A protein surface that mixes hydrophobic side chains with carboxylates poses a chemical problem: a binder has to cover the greasy parts without stranding the charges away from water or a polar partner. The largely helical site on the MmcQ-like protein was such a surface, and the binder was a nanobody. All structures and binding effects described here were predicted by computation, and none was measured in a laboratory.

Target sequence: MTLTILNDYCLSFKGALKEYPFDDTTAVYKVGNKIFALIDEERNPPRINLKCDPYYARELRELYENVTAGYHMNKKHWNTIICDRNLEDALILGWIDDSYELVYKGLSQKMKAFISNS

Starting nanobody: QWQLVESGGGLVQAGGSLRLSCTASGFSARNNNLGWYRQTAGNEREWVAWINSLLITIYADSVKGRFTISRDNAKNTVYLQMNSLKPEDTAVYYCAARIKDERLYLTNLYWGQGTPVTVSS

This is the structural model for those sequences.
Amino acid sequence: MTLTILNDYCLSFKGALKEYPFDDTTAVYKVGNKIFALIDEERNPPRINLKCDPYYARELRELYENVTAGYHMNKKHWNTIICDRNLEDALILGWIDDSYELVYKGLSQKMKAFISNS
Amino acid sequence: QWQLVESGGGLVQAGGSLRLSCTASGFSARNNNLGWYRQTAGNEREWVAWINSLLITIYADSVKGRFTISRDNAKNTVYLQMNSLKPEDTAVYYCAARIKDERLYLTNLYWGQGTPVTVSS
């Protein structure tokens, strides 16, 4: 998994925007002004923070050494994923899907309508 | 009893094209993510291309611009159009699906049996 693939995939979601609100190297990806992904661009291998259902978040941390509680994020709802060769790329891509969907579902109907029409 | 069946592999000269197909049964492709991996002898499977339920596509750098993934949800099928083939593309190509097990709240990757592709120089 490369930083370029992670960045391109996050930006491919409808209404996704990339910002650097904290520093020059922490990329924050938002939909409807809510964060769904955060990447520290200086890490090798890449690390991505993703929102996760609290129950799934704990199960993933138990199953994968690469998955830890969210760094500087709410630990119940966020995981940090170390995207090295020991972790299947398709699983990481699917967890990005899950994070986007979780955040999108929490948006107001007005915001969802705005994004759908954009 | 989820099943993935690949087809469309074969022998082709460098610069040629092939279209791989993968038909899913026992689950709806519409709600799941699907894609392609490939494996050469003595190596681990490598990811090639992925398409999610929102029709978002992403490709490995080695195939970007040459391969196109698509899906036909009515036929429960995912396709890989492979153009400008190189000898390095020689591999067994596997269809893969990400399916969430609701009973365990986990996601798993499921694999087809593979279709061999040989690209001669």

Numbering is sequential along each chain and follows no antibody scheme. Each design was made from, and compared with, the best one so far, called the incumbent. Mutated residues always belong to the binder, and the residues they contact belong to the target.

The first design combined Ile58→Tyr in CDR2 with Tyr105→Pro in CDR3. The isoleucine had rested against Ile5, Tyr9 and Leu93, and the tyrosine against Tyr55 and Tyr56. The pair was predicted to weaken binding greatly. The nanobody could not be placed reliably, and the effects of the two mutations could not be separated.

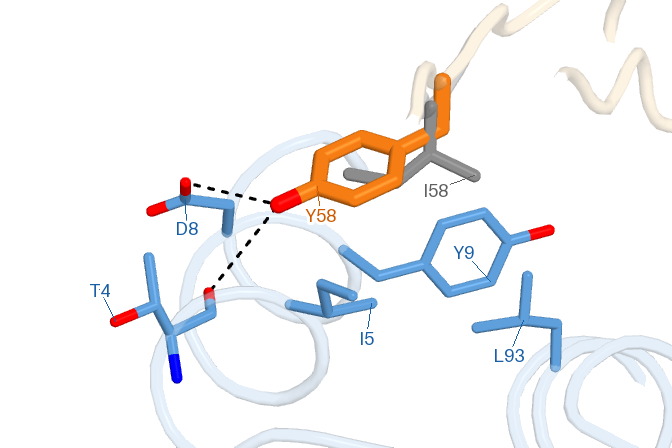
Ile58→Tyr is shown with the old side chain in gray, the new one in orange, and target residues including Ile5, Tyr9 and Leu93 in blue. Only one of the repeated predictions is pictured each time, with dashes for its possible hydrogen bonds; a bond that most other predictions lack is treated as absent in the text.

Asn52→Leu replaced a CDR2 amide that hydrogen-bonded to both Tyr9 and Asp97. This was expected to reduce affinity sharply, and no dependable pose emerged. Leucine is close to asparagine in size but has no polar side-chain atoms, so the missing hydrogen bonds were the likely cause.

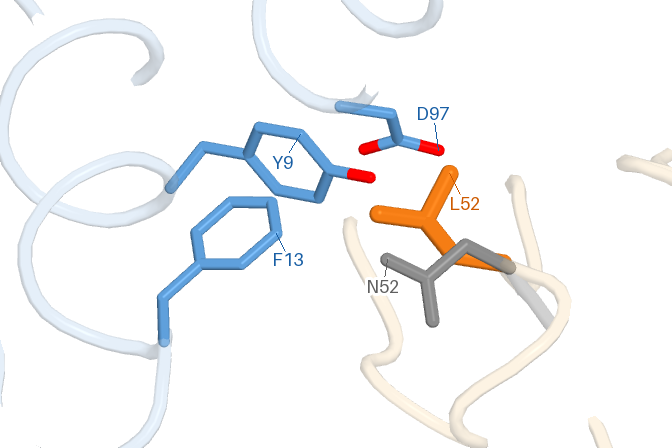
Asn52→Leu is overlaid on the earlier pose, beside target Tyr9, Phe13 and Asp97.

In CDR3, Arg98→Asn shortened a residue that lay against Gly94, hydrogen-bonded to its backbone and formed a salt bridge with Asp98. By the model, the design was far less likely to bind. Asparagine managed only a hydrogen bond to the backbone of Ala90 and was probably too short to reach the former partners.

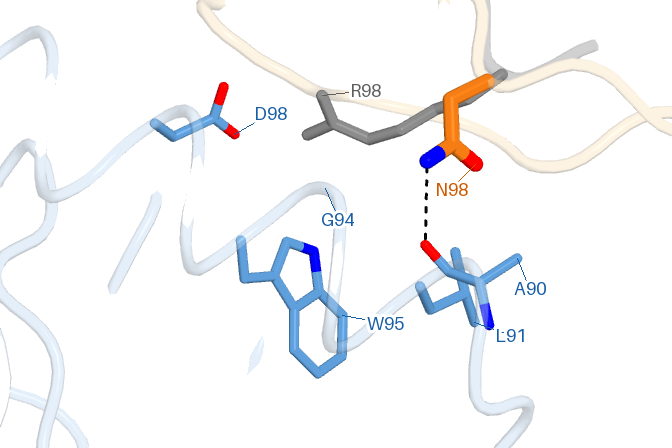
Arg98→Asn appears among target Ala90, Leu91, Gly94, Trp95 and Asp98.

Asn108→Tyr changed a CDR3 residue that had no consistent contact with the target. The mutation was expected to enhance affinity, and this design became the incumbent. The new ring only grazed Leu91, while the binder's framework Tyr37 settled against target Glu88. With so little direct contact, the benefit may have been indirect.

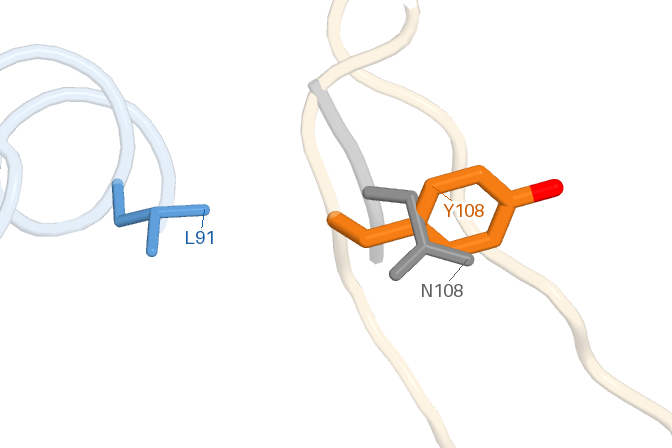
Asn108→Tyr is drawn next to target Leu91.

Asn52→Met put a flexible thioether in place of the amide bonded to Tyr9 and Asp97. The prediction was much weaker binding, with no reliable placement of the nanobody. Both a branched and a flexible hydrophobic side chain had now fared badly here, which suggested that the position needed polarity.

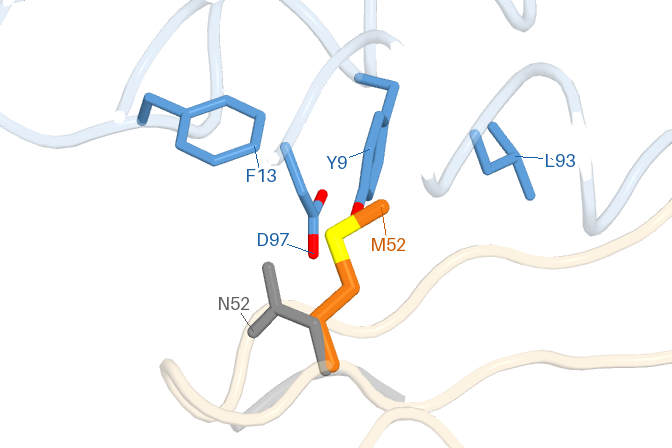
Asn52→Met is superimposed on the earlier pose, with target Tyr9, Phe13, Leu93 and Asp97.

Arg98→Tyr exchanged the arginine that engaged Gly94 and Asp98 for a neutral aromatic residue. It was predicted to strengthen binding and joined Tyr108 in the incumbent. The tyrosine lay against Leu91, Gly94, Trp95 and Asp98 and hydrogen-bonded to Asp98. Elsewhere, binder Thr107 gained a backbone hydrogen bond to target Tyr64, although binder Lys64 lost a salt bridge to target Asp8. Glycine leaves a hollow on a helix surface, and the ring probably covered the one at Gly94 while its hydroxyl still gave the carboxylate a partner.

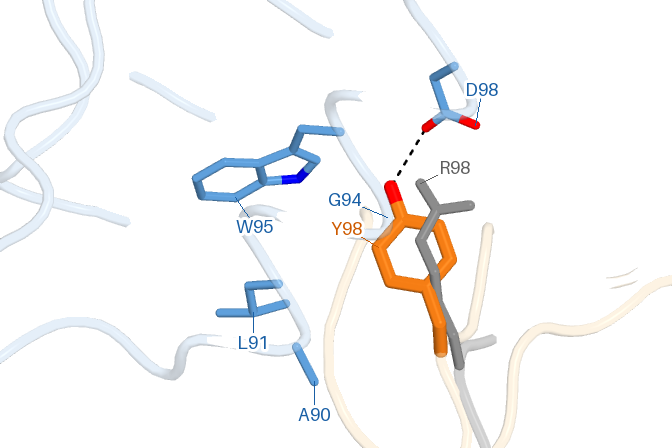
Arg98→Tyr is shown with target Ala90, Leu91, Gly94, Trp95 and Asp98.

In CDR1, Asn33→Lys placed a positive charge where an amide had hydrogen-bonded to Asp97. The change was expected to hurt badly. Lysine found no lasting contact, and binder Leu54 came away from target Phe13. A nearby acid does not guarantee a salt bridge, and the long, charged chain may have fitted poorly here.

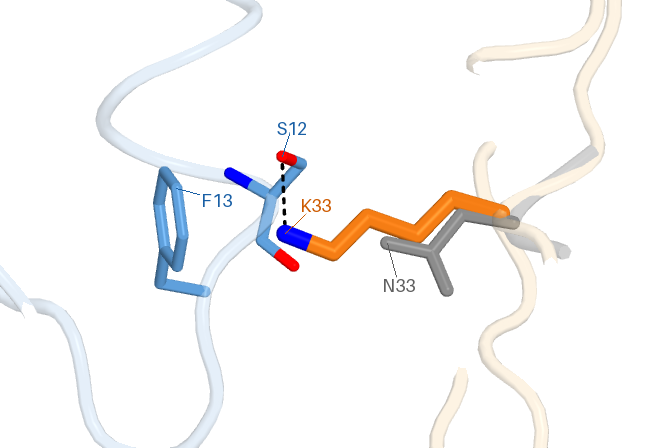
Asn33→Lys is seen near target Ser12 and Phe13, with the old binder laid onto the new pose.

Tyr105→His put a smaller ring at the position resting on Tyr55 and Tyr56. It was predicted to be harmless but no real help, so the incumbent stayed. Histidine kept both contacts, suggesting that another flat aromatic ring could do the same job.

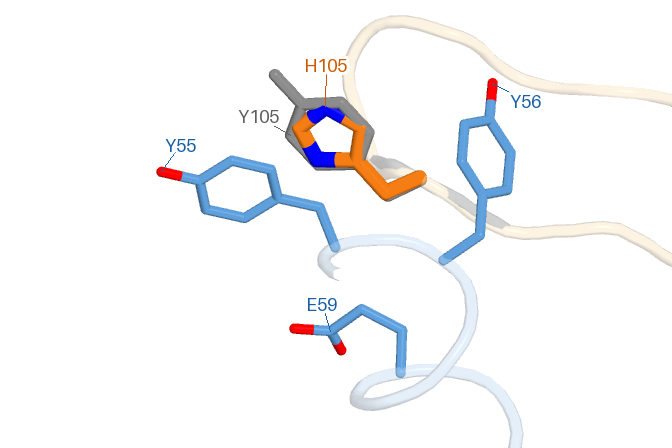
Tyr105→His appears beside target Tyr55, Tyr56 and Glu59.

Tyr98→Phe removed just the hydroxyl from the residue that covered Leu91, Gly94 and Trp95 and bonded to Asp98. Predicted affinity fell steeply, and the model found no trustworthy pose. Because the ring was unchanged, the hydrogen bond to Asp98 was probably central to what tyrosine contributed.

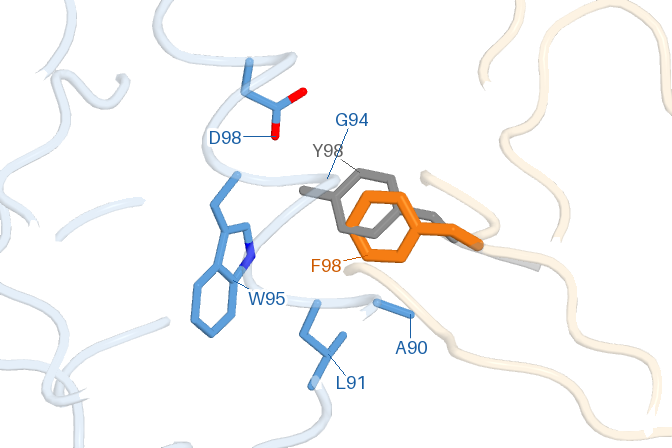
Tyr98→Phe is drawn among target Ala90, Leu91, Gly94, Trp95 and Asp98.

The next design paired Leu54→Val, at a CDR2 contact with Phe13, and Tyr98→Leu, at the contact with Leu91, Gly94, Trp95 and Asp98. Together they were predicted to be very harmful. Valine held no consistent contact, Leu98 reached only Ala90, and binder Tyr37 lost its hydrogen bonds to the target backbone at Asp89 and Ala90. Either shortened side chain could have contributed.

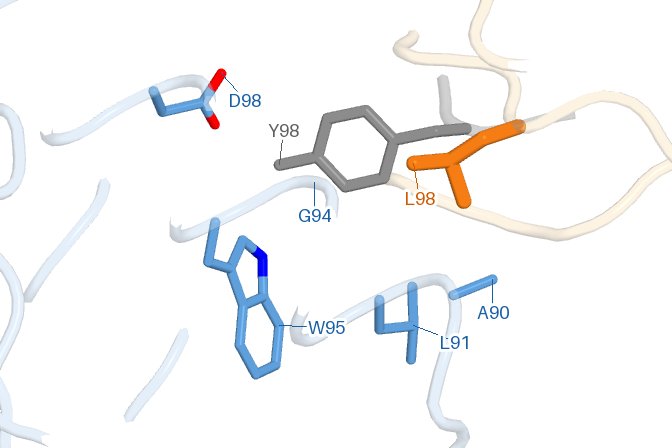
Tyr98→Leu is shown near target Ala90, Leu91, Gly94, Trp95 and Asp98.

Tyr98→His came with Thr107→Lys. The tyrosine had spanned the helix from Leu91 to Asp98, while the threonine had touched Tyr56 and made hydrogen bonds to Trp95 and, by a backbone contact, Tyr64. This design was less likely to bind, by the model. Histidine retained Leu91 and Gly94 and bonded to the backbone of Ala90, and lysine kept Tyr56 and formed a salt bridge with Glu59. These apparently did not make up for the bonds lost to Trp95, Tyr64 and Asp98, including the salt bridge from binder Lys100 to that aspartate.

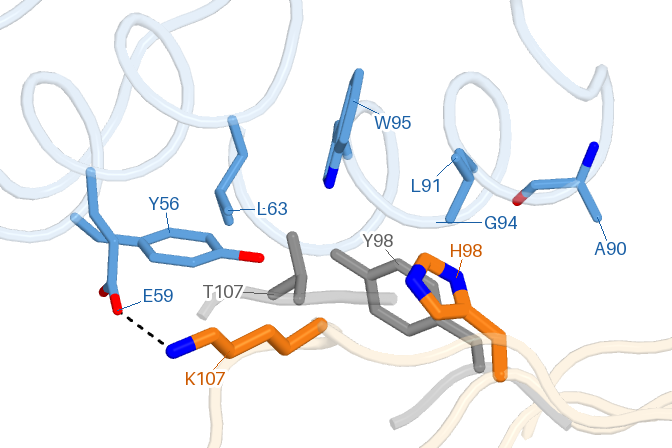
Tyr98→His and Thr107→Lys appear with target residues including Tyr56, Glu59, Leu91, Gly94 and Trp95.

Glu102→Leu removed a charge from a CDR3 position that only brushed Tyr56. Affinity was expected to stay about the same, and the mutation was not kept. Leucine touched Tyr56 just as lightly, so this side chain probably mattered little to the interface.

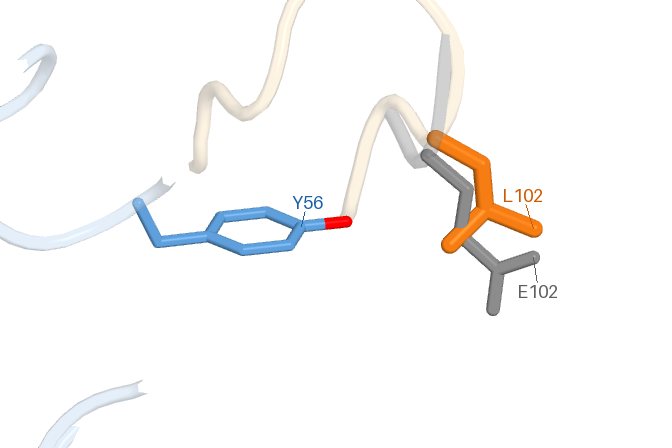
Glu102→Leu is drawn beside target Tyr56.

Asn32→Val altered a CDR1 residue with no regular target partner, and in the same design Tyr105→Gly removed the ring lying on Tyr55 and Tyr56. A large loss of affinity was predicted. Valine likewise found no partner, and glycine scarcely reached Tyr56. The missing ring was a plausible cause, though the design did not isolate it.

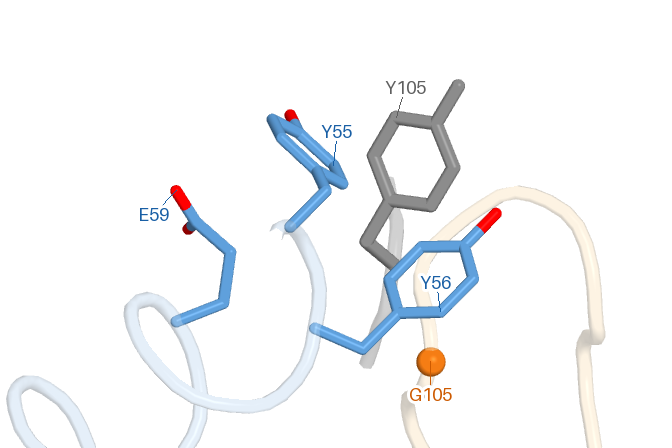
Tyr105→Gly is shown with target Tyr55, Tyr56 and Glu59.

Tyr105→Pro was then made alone, again replacing the contact with Tyr55 and Tyr56. It was expected to hurt severely. Proline merely skimmed Tyr56 and Glu59, and binder Lys100 lost its packing against target Tyr56 and Asp98 while gaining a salt bridge to Asp97. Proline offers no aromatic face, and its constrained backbone may also have reshaped the loop.

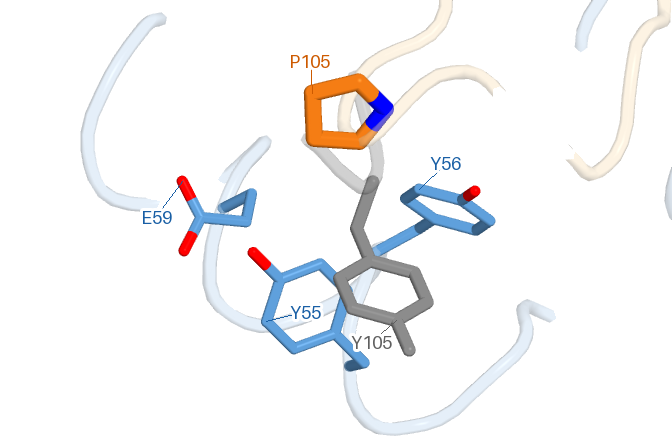
Tyr105→Pro is seen next to target Tyr55, Tyr56 and Glu59.

Tyr98→His and Tyr105→Gly together changed the ring bonded to Asp98 and the ring resting on Tyr55 and Tyr56. The model made this nanobody far less likely to bind and could not settle on a pose. Disturbing both aromatic contacts presumably left CDR3 with too little to hold.

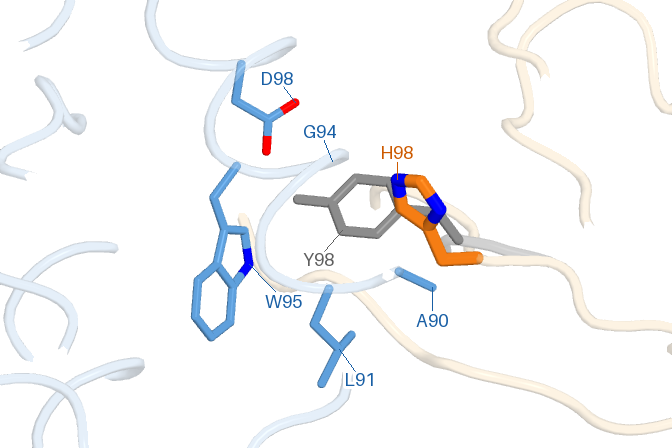
Tyr98→His is drawn with target Ala90, Leu91, Gly94, Trp95 and Asp98.

Tyr105→Glu substituted a carboxylate for the ring against Tyr55 and Tyr56. Binding was predicted to weaken greatly. Glutamate lost both contacts and sat near Glu59, so charge repulsion probably added to the cost of losing the aromatic surface.

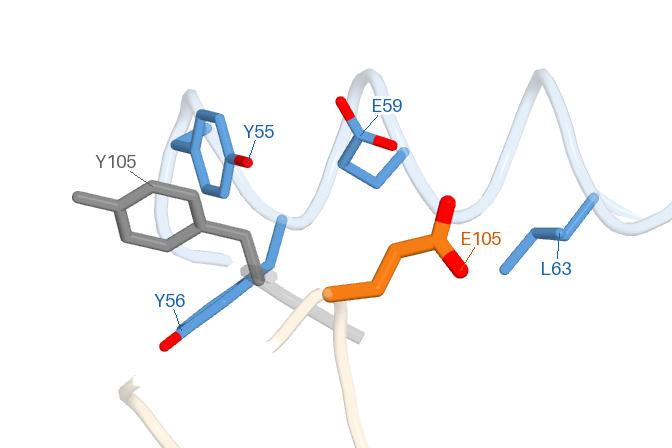
Tyr105→Glu appears among target Tyr55, Tyr56, Glu59 and Leu63.

Asp101→Glu lengthened an acidic CDR3 residue that was in marginal contact with Tyr56. The predicted effect was neutral, leaving the incumbent in place. The residue gained a backbone hydrogen bond to Tyr56 while binder Thr107 lost one to target Tyr64, perhaps an even trade.

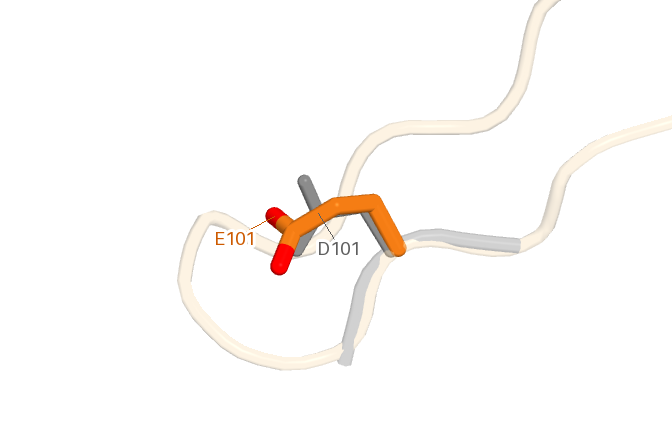
Asp101→Glu is shown with no target residue close enough to draw.

Asn33→Gly removed the side chain bonded to Asp97, and the accompanying Leu106→Ile altered a CDR3 residue that lightly touched Tyr56, Glu59 and Leu63. The pair was expected to enhance affinity, and both mutations entered the incumbent. Glycine made no persistent contact, but isoleucine settled against Leu63. Binder Trp50 gained a hydrogen bond to target Tyr9 and contact with Tyr9 and Gly94, while binder Leu54 left target Phe13. Glycine may have made room for the tryptophan, or isoleucine may have fitted better, but neither mutation was tested alone.

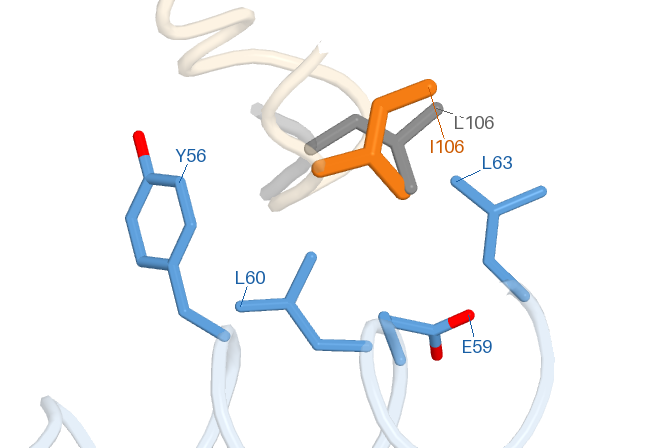
Leu106→Ile is drawn with target Tyr56, Glu59, Leu60 and Leu63.

That design was the best overall. It carried Asn33→Gly, Arg98→Tyr, Leu106→Ile and Asn108→Tyr, had a confidently modelled interface, and was predicted to be far more likely to bind than the starting nanobody.

Final sequence: QWQLVESGGGLVQAGGSLRLSCTASGFSARNNGLGWYRQTAGNEREWVAWINSLLITIYADSVKGRFTISRDNAKNTVYLQMNSLKPEDTAVYYCAAYIKDERLYITYLYWGQGTPVTVSS

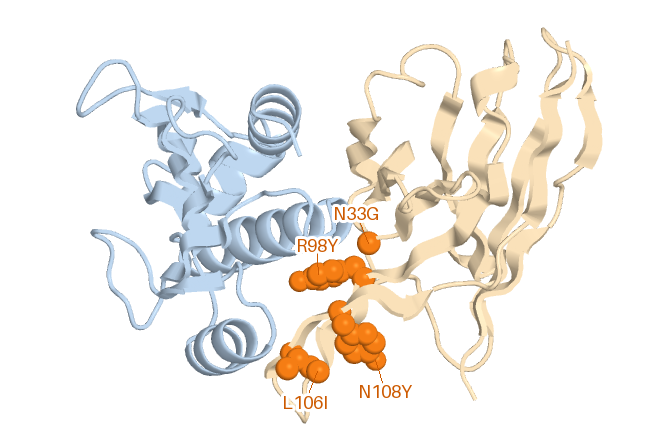
The whole final complex is shown with the target in pale blue, the binder in pale orange and the side chains that differ from the start as orange spheres.

The predictions favored a binder that covered this target's hydrophobic surface while supplying hydrogen bonds to its acids. Binder position 98 did best with tyrosine, its ring over target Gly94 and its hydroxyl on Asp98. Position 52 favored asparagine, bonded to target Tyr9 and Asp97, and position 105 an aromatic ring, tyrosine or histidine, against target Tyr55 and Tyr56. The binder's Tyr108 was also favored, as were Gly33 and Ile106 as a pair, while positions 101 and 102 tolerated the changes tried. Binder Tyr37, Trp47, Trp50, Ile56, Ile58, Lys100, Thr107, Leu109 and Trp111 completed the modelled interface, though none was varied alone. The predictions argued against hydrophobic replacements at binder position 52, side chains at 98 that could not bond to target Asp98, lysine at 33, and proline, glutamate or probably glycine at 105.